A lone tryptophan, the only one in the target's sequence, sits on a strand at the site studied here, among charged side chains and loops rich in serine and threonine. The target is a BACON domain-containing protein from unclassified Flavobacteriales, possibly one domain of it, and the binder is an antibody Fv. Every structure and every verdict on binding below came from computation, and nothing was measured.

Target sequence: MADTFHMVNADITTSDPTVLTAGSGETLVVVGCQVSNMHASTACWLTATVYQSGGGTNAILCKEVSIPINDAFNPIQGKLVLETGDYIKMDAQANSSLEATISYLKQT

Starting Fv: VH: QVQLQQSGPELVKPGASVKMSCKASGYTFTDYDIGWVKQRTGQGLEWIGEIDAFEGKIYYNEKFKDKATLTADKSSNTAYMQLSSLTSEDSAVYFCARDSEESAAYFAYWGQGTTVTVSS VL: DIELTQSPASLSASVGETVTITCRASGNIGDKVAWYQQKQGKSPQLLVYKADNLEDGVPSRFSGSGSGTQYSLKINSLQPEDFGSYYCQHNYEDDRFTFGGGTKLEIK

In silico complex, binder last:
């Protein structure tokens, strides 16, 4: 069993990309999440959703929350645990505006 | 009002290249992406790619990555597409389109199309 | 890659009739579905986004529905200006813009 710390970056596009997935035999504890709007002139909304694998449910973490220019938003209020096969998707109003950074602890 | 004005029809020979334009007006050019769509006569729509007019980042359909080159000129509010090594399969109408204010996942505004005819 | 299959490929109808055009996805695409109208010799026009949201300025006789892998565009009480071609489109995940094969709606 190993506990390791990781970070992932993701460009958030309008295609609802998967930004983080817990692999086989993994438990991930998300300890930080920041979504920044890099666009100089246009606000951009974010929708973030967590999914449970194996026929589980999903939950909207935020729905179309507008992030102002030169600003950022944290859609995860506290810690979020992902078990094997669980994943997070993020959807953006526009391409080339939102960038996510997710910090997590991986337990195997 | 948002308008996309495309360049006129092109008659070209096989093996040549063609560069067409899409001039935008009625909005801030750098705030939205410009997409390109191909339509052969009597056939459906095929997405070629799109360009972010702000950062210049380009997204290509893999089928067109070696065929099409997308550029944008902020100073003239104009997007361009160049098609290379033309064959009869490239004869089509080519549309430019701008995404929706509600979501960039959808094309809300379209140019009138540029007809390219490749004749042997 | 998730493909879209439209049916029928063509249909004939009279003014005043109600028609339904379907779009079937080869995998789940959620609500990432749009419908476009294209009149002969013209550019496409957006009708419906997010599967069932009507674009501003589109007559209320148009409606979209569906989820998962099955989507429909319904046109109530056809008008002369409704004849033309119709395309569904998705942009789910890494499929940036995939169009269906189209449906040609002709006057009887």
């Amino acid at each position: 069993m190993a506990d390791t710390f990781h970070m992932v970056n993701a460009d958030i596009t309008t295609s609802d990309p998967t930004v983080l997935t817990a692999g086989s035999g993994e438990t991930l504890v998300v300890v930080g999440c920041q979504v920044s709007n890099m666009h100089a002139s246009t606000a951009c909304w974010l929708t973030a959703t967590v999914y449970q694998s194996g026929g589980g449910t999903n939950a909207i973490l935020c729905k179309e929350v507008s992030i102002p220019i030169n600003d950022a938003f944290n859609p995860i209020q506290g810690k979020l645990v992902l078990e094997t096969g669980d994943y997070i998707k993020m959807d953006a109003q526009a391409n080339s505006s939102l960038e996510a950074t997710i910090s997590y602890l991986k337990q195997t | 009002q948002v308008q996309l004005q495309q360049s006129g029809p092109e008659l070209v020979k096989p093996g040549a290249s063609v560069k067409m334009s899409c001039k935008a007006s009625g909005y801030t050019f750098t705030d939205y992406d410009i997409g390109w769509v191909k339509q052969r006569t009597g056939q459906g729509l095929e997405w070629i790619g799109e360009i972010d007019a702000f950062e210049g980042k380009i997204y290509y359909n893999e089928k067109f990555k070696d065929k099409a080159t997308l550029t944008a000129d902020k100073s003239s509010n104009t997007a361009y597409m160049q098609l290379s090594s033309l064959t009869s399969e490239d004869s089509a109408v080519y549309f430019c389109a701008r995404d929706s204010e509600e979501s960039a996942a959808y094309f809300a505004y379209w140019g009138q199309g540029t007809t390219v005819t490749v004749s042997s | 890659d998730i493909e879209l299959t439209q049916s029928p490929a063509s249909l004939s109808a009279s003014v005043g009739e109600t028609v339904t055009i379907t779009c079937r996805a080869s995998g789940n695409i959620g609500d990432k579905v749009a419908w476009y109208q294209q009149k002969q010799g013209k550019s496409p026009q957006l009708l419906v986004y997010k599967a069932d949201n009507l674009e501003d300025g589109v007559p209320s006789r148009f409606s979209g529905s569906g989820s998962g892998t099955q989507y429909s565009l319904k046109i109530n009480s056809l008008q002369p200006e409704d004849f033309g071609s119709y395309y569904c489109q998705h942009n789910y995940e890494d499929d940036r813009f995939t169009f269906g094969g189209g449906t040609k709606l002709e006057i009887k």

Numbering is sequential along each chain. Fv residues are marked heavy or light, and unmarked residues belong to the target.

In the starting model, heavy CDR-H3 met W45, Q93 and A94, while CDR-H1 and CDR-H2 reached A40, S41, T42, N95 and S96. The light chain held T14 and S15. Salt bridges joined heavy K57 to D11, light K32 to D91, light K50 to E64 and light E93 to K89. This design was the first lead, and each mutant was made from and compared with the current lead.

## Mutant 1: heavy S103M/light Y92D

Heavy S103 in CDR-H3 grazed T14, W45 and Q93, and light Y92 in CDR-L3 brushed S15, D16 and K89. The mutant was expected to be a weaker binder. It could not be placed reliably on the target. Methionine may have needed too much room, or the new aspartate may have been repelled by D16.

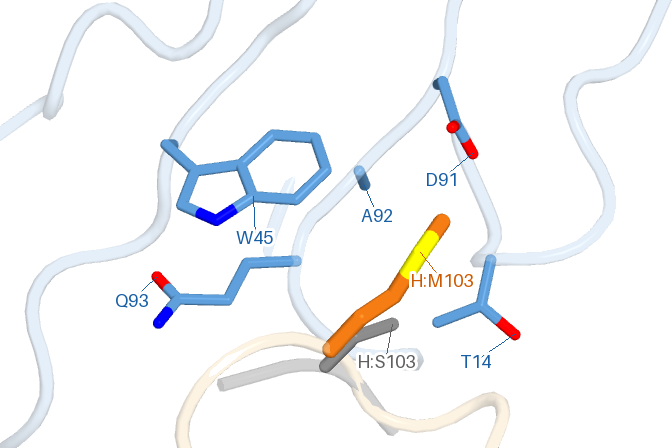
Heavy S103M near T14, W45 and Q93, with the old side chain gray, the new one orange and target residues blue. Here and below, any dashes link polar atoms that lie close in one sampled model; the discussion ignores those that don't recur across predictions.

## Mutant 2: heavy D33S/A105E

Heavy D33 in CDR-H1 hydrogen-bonded to N95, and heavy A105 in CDR-H3 only skimmed T14. The predicted effect was negative, with no dependable binding geometry. Serine may have been too short to reach N95, while glutamate brought bulk and charge to a position that had neither.

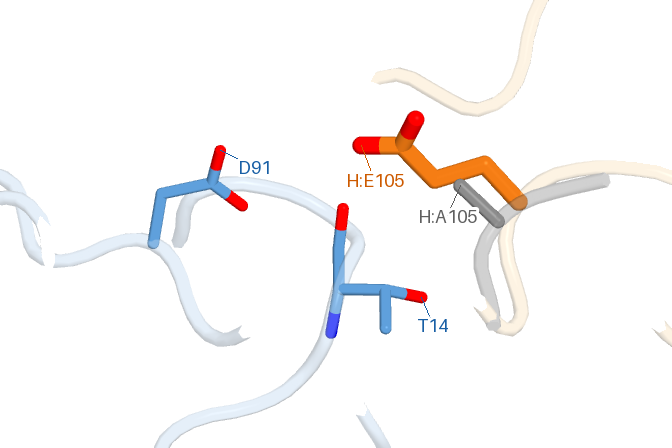
Heavy A105E with T14 and D91.

## Mutant 3: heavy D31S/S103G

Heavy D31 in CDR-H1 formed hydrogen bonds with S41 and T42, and heavy S103 lay lightly against T14, W45 and Q93. The pair was computed to be unfavorable. The placement was uncertain, but serine is a poorer partner than a carboxylate for those hydroxyls, and glycine may have loosened CDR-H3.

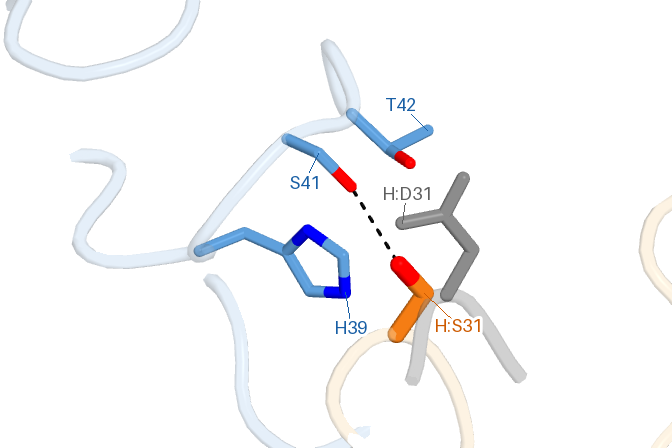
Heavy D31S beside H39, S41 and T42.

## Mutant 4: heavy E50P/E102S

Heavy E50 in CDR-H2 hydrogen-bonded to N95, and heavy E102 in CDR-H3 had a backbone hydrogen bond to W45. These substitutions were predicted to be harmful, and no trustworthy complex emerged. Proline was the likelier cause, since it removes the carboxylate and tends to distort a strand, whereas serine could in principle keep a backbone bond.

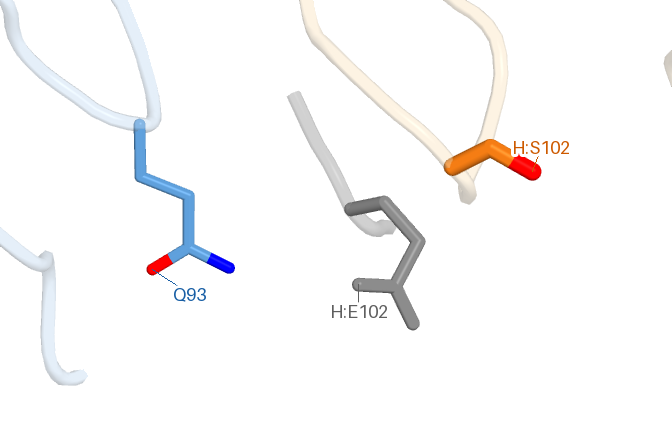
Heavy E102S next to Q93.

## Mutant 5: light K50H/N91F

Light K50 in CDR-L2 formed the salt bridge with E64, and light N91 in CDR-L3 made slight contact with T14 and S15. A weaker binder was expected, and its orientation was left unresolved. Histidine, short and mostly neutral, would poorly replace the lysine, and phenylalanine may have crowded a polar loop.

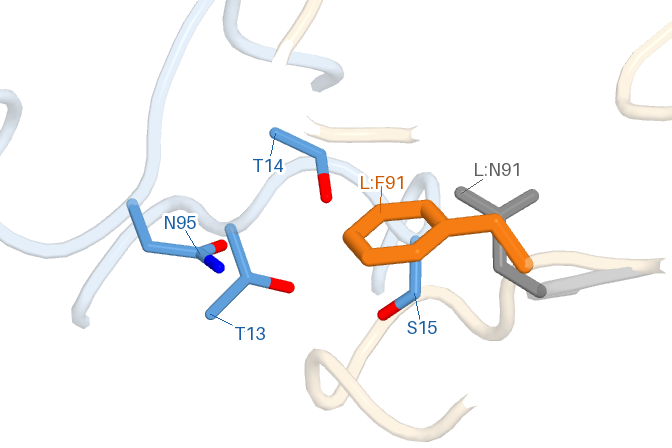
Light N91F laid onto the lead's pose, near T13, T14, S15 and N95.

## Mutant 6: heavy F54Y/A104G

Heavy F54 in CDR-H2 rested on A40. Heavy A104 in CDR-H3 leaned on A94 and shared a backbone-to-backbone hydrogen bond with Q93. The predicted effect was strongly positive, and this mutant became the current lead.

Heavy Y54 lay against both H39 and A40 and hydrogen-bonded to the A40 backbone. Heavy G104 gave up the A94 contact but kept the Q93 bond, and light Y92 settled against K89. The tyrosine hydroxyl may have anchored the ring, and losing a methyl may have let CDR-H3 seat more comfortably. Their contributions could not be separated.

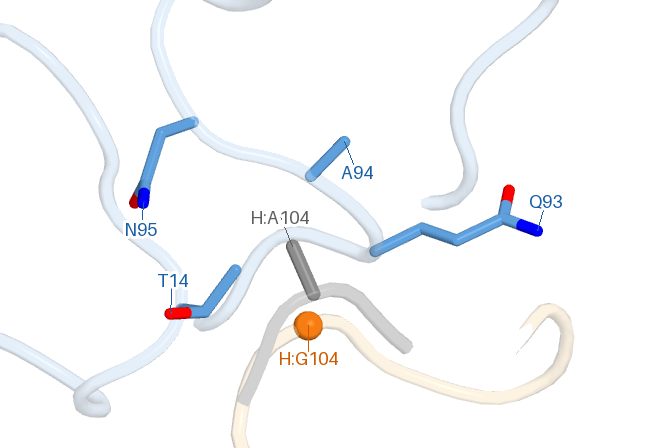
Heavy A104G among T14, Q93, A94 and N95.

## Mutant 7: heavy Y54T/E101T

Heavy Y54 covered H39 and A40 and bonded to the A40 backbone, while heavy E101 in CDR-H3 made a backbone hydrogen bond to Q93. The mutant was expected to be a much weaker binder, and no credible docking was found. Threonine probably could not cover what the ring had, and its branching may have disturbed CDR-H3 at heavy 101.

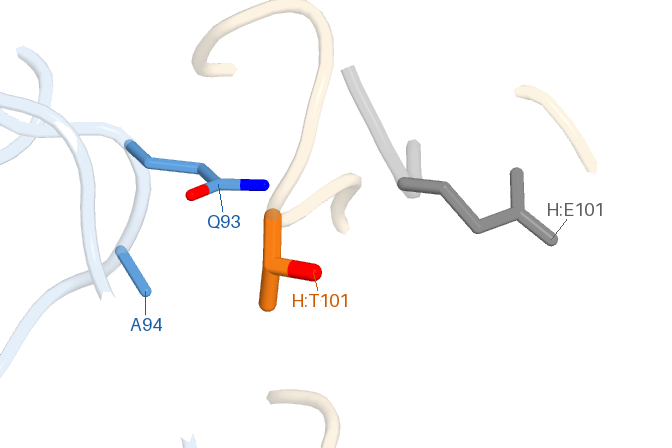
Heavy E101T superposed on the lead's pose, beside Q93 and A94.

## Mutant 8: heavy Y59S/G104N

Heavy Y59 in CDR-H2 sat against N95, and heavy G104 paired its backbone with that of Q93. The combination was computed to be highly unfavorable. Without a firm model the reason stayed tentative: serine would remove an aromatic surface, and asparagine would add bulk where the two backbones met.

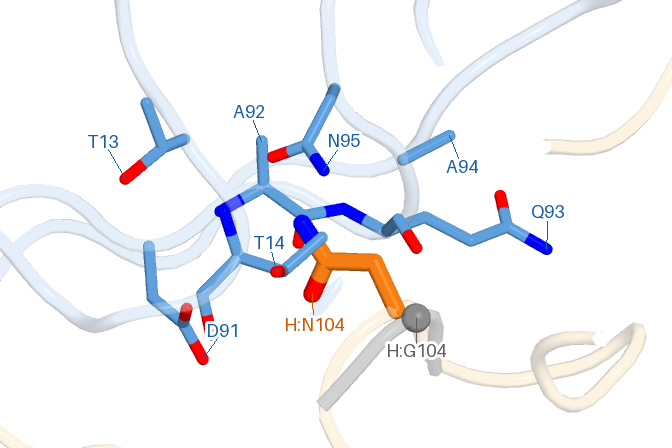
Heavy G104N overlaid on the lead's pose, near T14, Q93, A94 and N95.

## Mutant 9: heavy D31H/E55R/E102I

Heavy D31 hydrogen-bonded to T42, and heavy E55 in CDR-H2 grazed S96. Heavy E102 kept its backbone bond to W45 but lay close to the like-charged E64. Together the substitutions were predicted to be very harmful. The complex was too uncertain to show why, and any relief of repulsion with E64 did not rescue it.

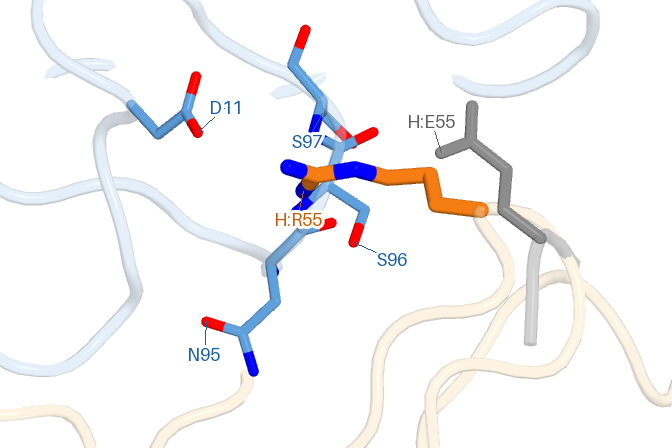
Heavy E55R placed on the lead's pose, with D11, N95 and S96.

## Mutant 10: light K50R/E93R

Light K50 paired with E64. Light E93 in CDR-L3 held S15 through backbone hydrogen bonds, hydrogen-bonded to T18 and formed a salt bridge with K89. The predicted effect was sharply negative, with no settled arrangement of the chains. Arginine preserved the charge at light 50 but reversed it at light 93, making repulsion from K89 the more plausible cause.

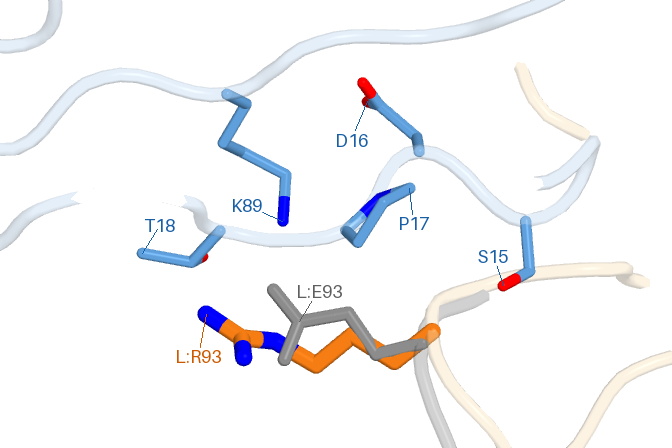
Light E93R set onto the lead's pose, near S15, D16, T18 and K89.

## Mutant 11: heavy D31H/E55R/light R96L

Heavy D31 bonded to T42, heavy E55 skimmed S96, and light R96 in CDR-L3 both lay against T13 and hydrogen-bonded to it. This mutant was expected to be a weaker binder.

Heavy H31 contacted H39 and bonded to S41, heavy R55 reached M38 and formed a salt bridge with E99, and light L96 only brushed T13 and S15. Hydrogen bonds appeared from heavy Y59 to D11 and light N91 to T14. However, those from heavy D33 to N95, heavy E101 to Q93 and heavy E102 to W45 disappeared. New contacts at the edge may have come at the expense of the central grip.

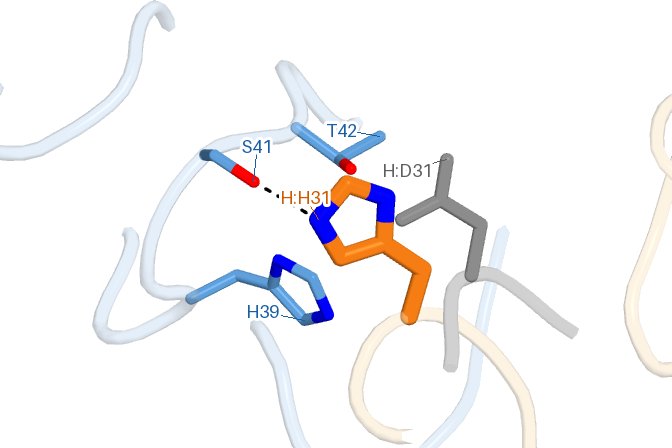
Heavy H31 replacing heavy D31 beside H39, S41 and T42.

## Mutant 12: heavy E102L/A105T/light V33L

Heavy E102 had its backbone bond to W45 and sat near E64, heavy A105 grazed T14, and light V33 in CDR-L1 had no consistent target contact. The set was computed to be very unfavorable and yielded no reliable complex. The contacts offered little explanation, though larger side chains at heavy 105 or light 33 might have shifted the loops.

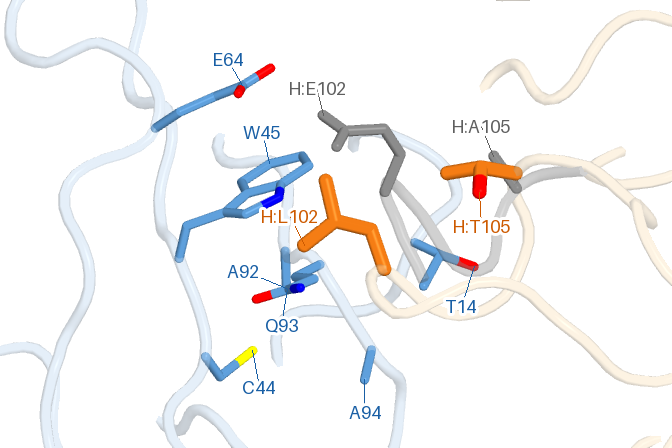
Heavy E102L/A105T laid onto the lead's pose, with T14, W45, E64 and Q93.

## Mutant 13: heavy E102L/light K32R

Heavy E102 again started beside W45 and E64. Light K32 in CDR-L1 bonded to the T14 backbone, lay along S15 and D16, and formed a salt bridge with D91. A much weaker binder was expected, and the binding mode was undetermined. Arginine's broad tip may have fitted poorly in the lysine's niche, but heavy E102L, shared with mutant 12, could also have been responsible.

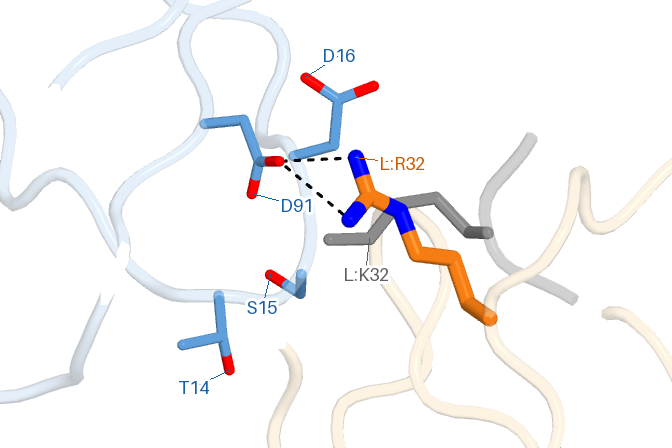
Light K32R with T14, S15, D16 and D91.

## Mutant 14: heavy D31F/D33N/light D52S

In CDR-H1, heavy D31 hydrogen-bonded to T42 and heavy D33 to N95. Light D52 in CDR-L2 made no lasting contact. The predicted effect was strongly negative, and the Fv found no convincing position. Phenylalanine cannot replace the bond to T42, and asparagine may have been a poorer acceptor for N95.

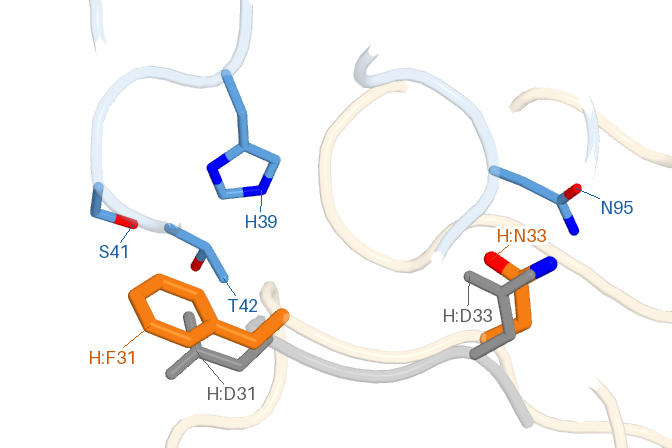
Heavy D31F/D33N overlaid on the lead's pose, near H39, S41, T42 and N95.

## Mutant 15: heavy D99T/E102I/light R96L

Heavy D99 in CDR-H3 had no stable target contact, heavy E102 bonded to W45 near E64, and light R96 touched and bonded to T13. The substitutions were predicted to be helpful, and this mutant became the current lead, retaining heavy Y54 and heavy G104.

Heavy T99 still stood apart from the target, heavy I102 made its backbone bond to Q93, and light L96 rested on T13 without a hydrogen bond. Heavy D33 switched from N95 to S96, and heavy Y59 gained contact and a hydrogen bond with D11. Heavy D52 lost its bond to S96, and light K32 its contact with S15.

Removing a negative charge near E64 may have helped. Yet heavy E102I and light R96L had each appeared in mutants predicted to be weaker, so any benefit probably depended on context. Heavy D99 and light R96, for instance, may have been better neutralized together.

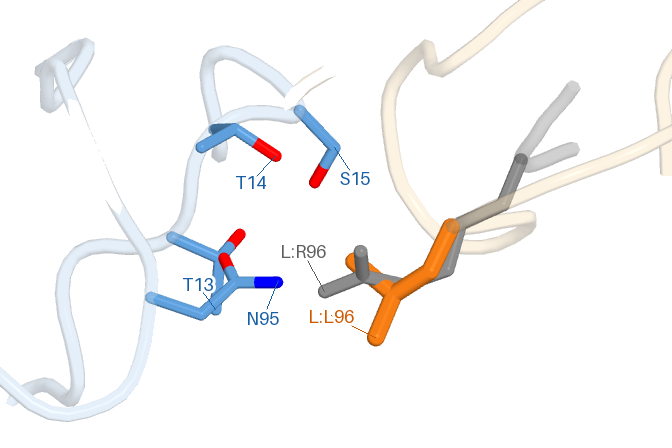
Light R96L near T13, T14, S15 and N95.

## Mutant 16: heavy D31E/Y54F/light Y92F

In the current lead, heavy D31 bonded to S41, heavy Y54 rested on A40, and light Y92 lay against D16 and K89. These conservative substitutions were computed to be unfavorable.

Heavy E31 merely grazed H39, S41 and T42, and light F92 only brushed S15, D16 and K89, while heavy F54 stayed on A40. The longer acid probably overshot S41, and the light 92 hydroxyl may have suited its charged neighbors.

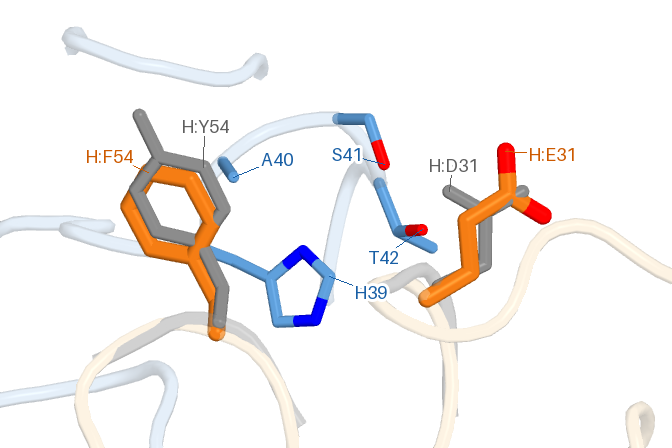
Heavy D31E/Y54F beside H39, A40, S41 and T42.

## Mutant 17: heavy S103N/light L96R

Heavy S103 skimmed Q93, and light L96, here returned to arginine, sat against T13. The predicted effect was negative.

Heavy N103 made only slight contact with W45 and Q93, and light R96 no longer engaged the target consistently. Heavy D33 lost its bond to S96, heavy Y59 its packing against D11, and light N91 its packing against T14. Arginine may have fitted poorly once heavy D99 was gone, although heavy S103N could have shared the blame.

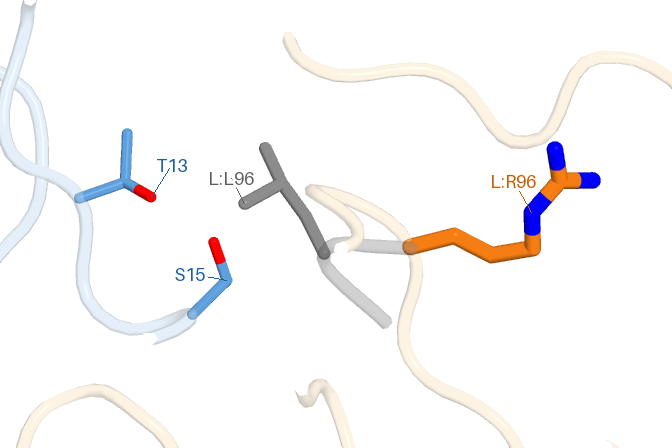
Light L96R with T13 and S15.

## Mutant 18: heavy Y54F/light N91R/E93D

Heavy Y54 contacted A40. Light N91 lay against T14 and S15, hydrogen-bonding to T14 and the S15 backbone, and light E93 held S15, T18 and K89. The mutant was expected to be a much weaker binder.

Heavy F54 covered H39 and A40. Light R91 stayed against T14 and S15 but made no hydrogen bonds, and light D93 kept T18 and K89 while losing part of its bonding to S15. Heavy Y59 let go of D11, heavy D31 met T42, and heavy D33 and heavy D52 reverted to bonding N95 and S96, respectively. Weaker anchoring on T14 and S15 was a likely cause.

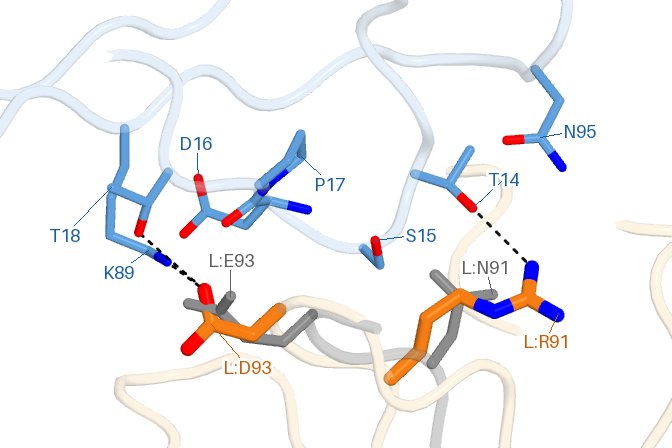
Light N91R/E93D near T14, S15, T18 and K89.

## The final lead

Mutant 15 was the best design, carrying heavy F54Y/D99T/E102I/A104G and light R96L. It was expected to be a much stronger binder than the start, and its interface was modelled with confidence.

Final Fv: VH: QVQLQQSGPELVKPGASVKMSCKASGYTFTDYDIGWVKQRTGQGLEWIGEIDAYEGKIYYNEKFKDKATLTADKSSNTAYMQLSSLTSEDSAVYFCARTSEISGAYFAYWGQGTTVTVSS VL: DIELTQSPASLSASVGETVTITCRASGNIGDKVAWYQQKQGKSPQLLVYKADNLEDGVPSRFSGSGSGTQYSLKINSLQPEDFGSYYCQHNYEDDLFTFGGGTKLEIK

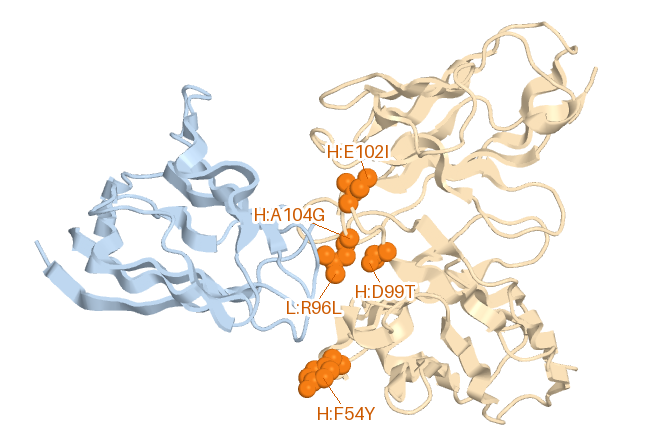
The whole final complex, with the target pale blue, the binder pale orange and side chains that differ from the start as orange spheres.

## What the target wants

No substitution was tested alone, so these preferences were inferred from combinations. The predictions favored matched charges: lysines at heavy 57, light 32 and light 50 facing D11, D91 and E64, and glutamate at light 93 facing K89. Along the loop from T13 to T18, they favored that glutamate, a compact hydrogen-bonding asparagine at light 91, tyrosine at light 92, and leucine at light 96 when accompanied by heavy T99 and heavy I102.

In CDR-H3, the preferred design held Q93 through backbone bonds from heavy 101, 102 and 104, with glycine at heavy 104 and uncharged isoleucine at heavy 102. Elsewhere, the predictions favored acids at heavy 31, 33 and 50 for S41, S96 and N95, and tyrosines at heavy 54 for A40 and heavy 59 for D11, T13 and N95.

They argued against added bulk at heavy 103 to 105, large residues at light 91, positive charge facing K89, and small replacements for the CDR-H2 tyrosines. Even mutants built from conservative swaps were computed to be unfavorable, suggesting that this polar site is sensitive to side-chain length and shape as well as charge.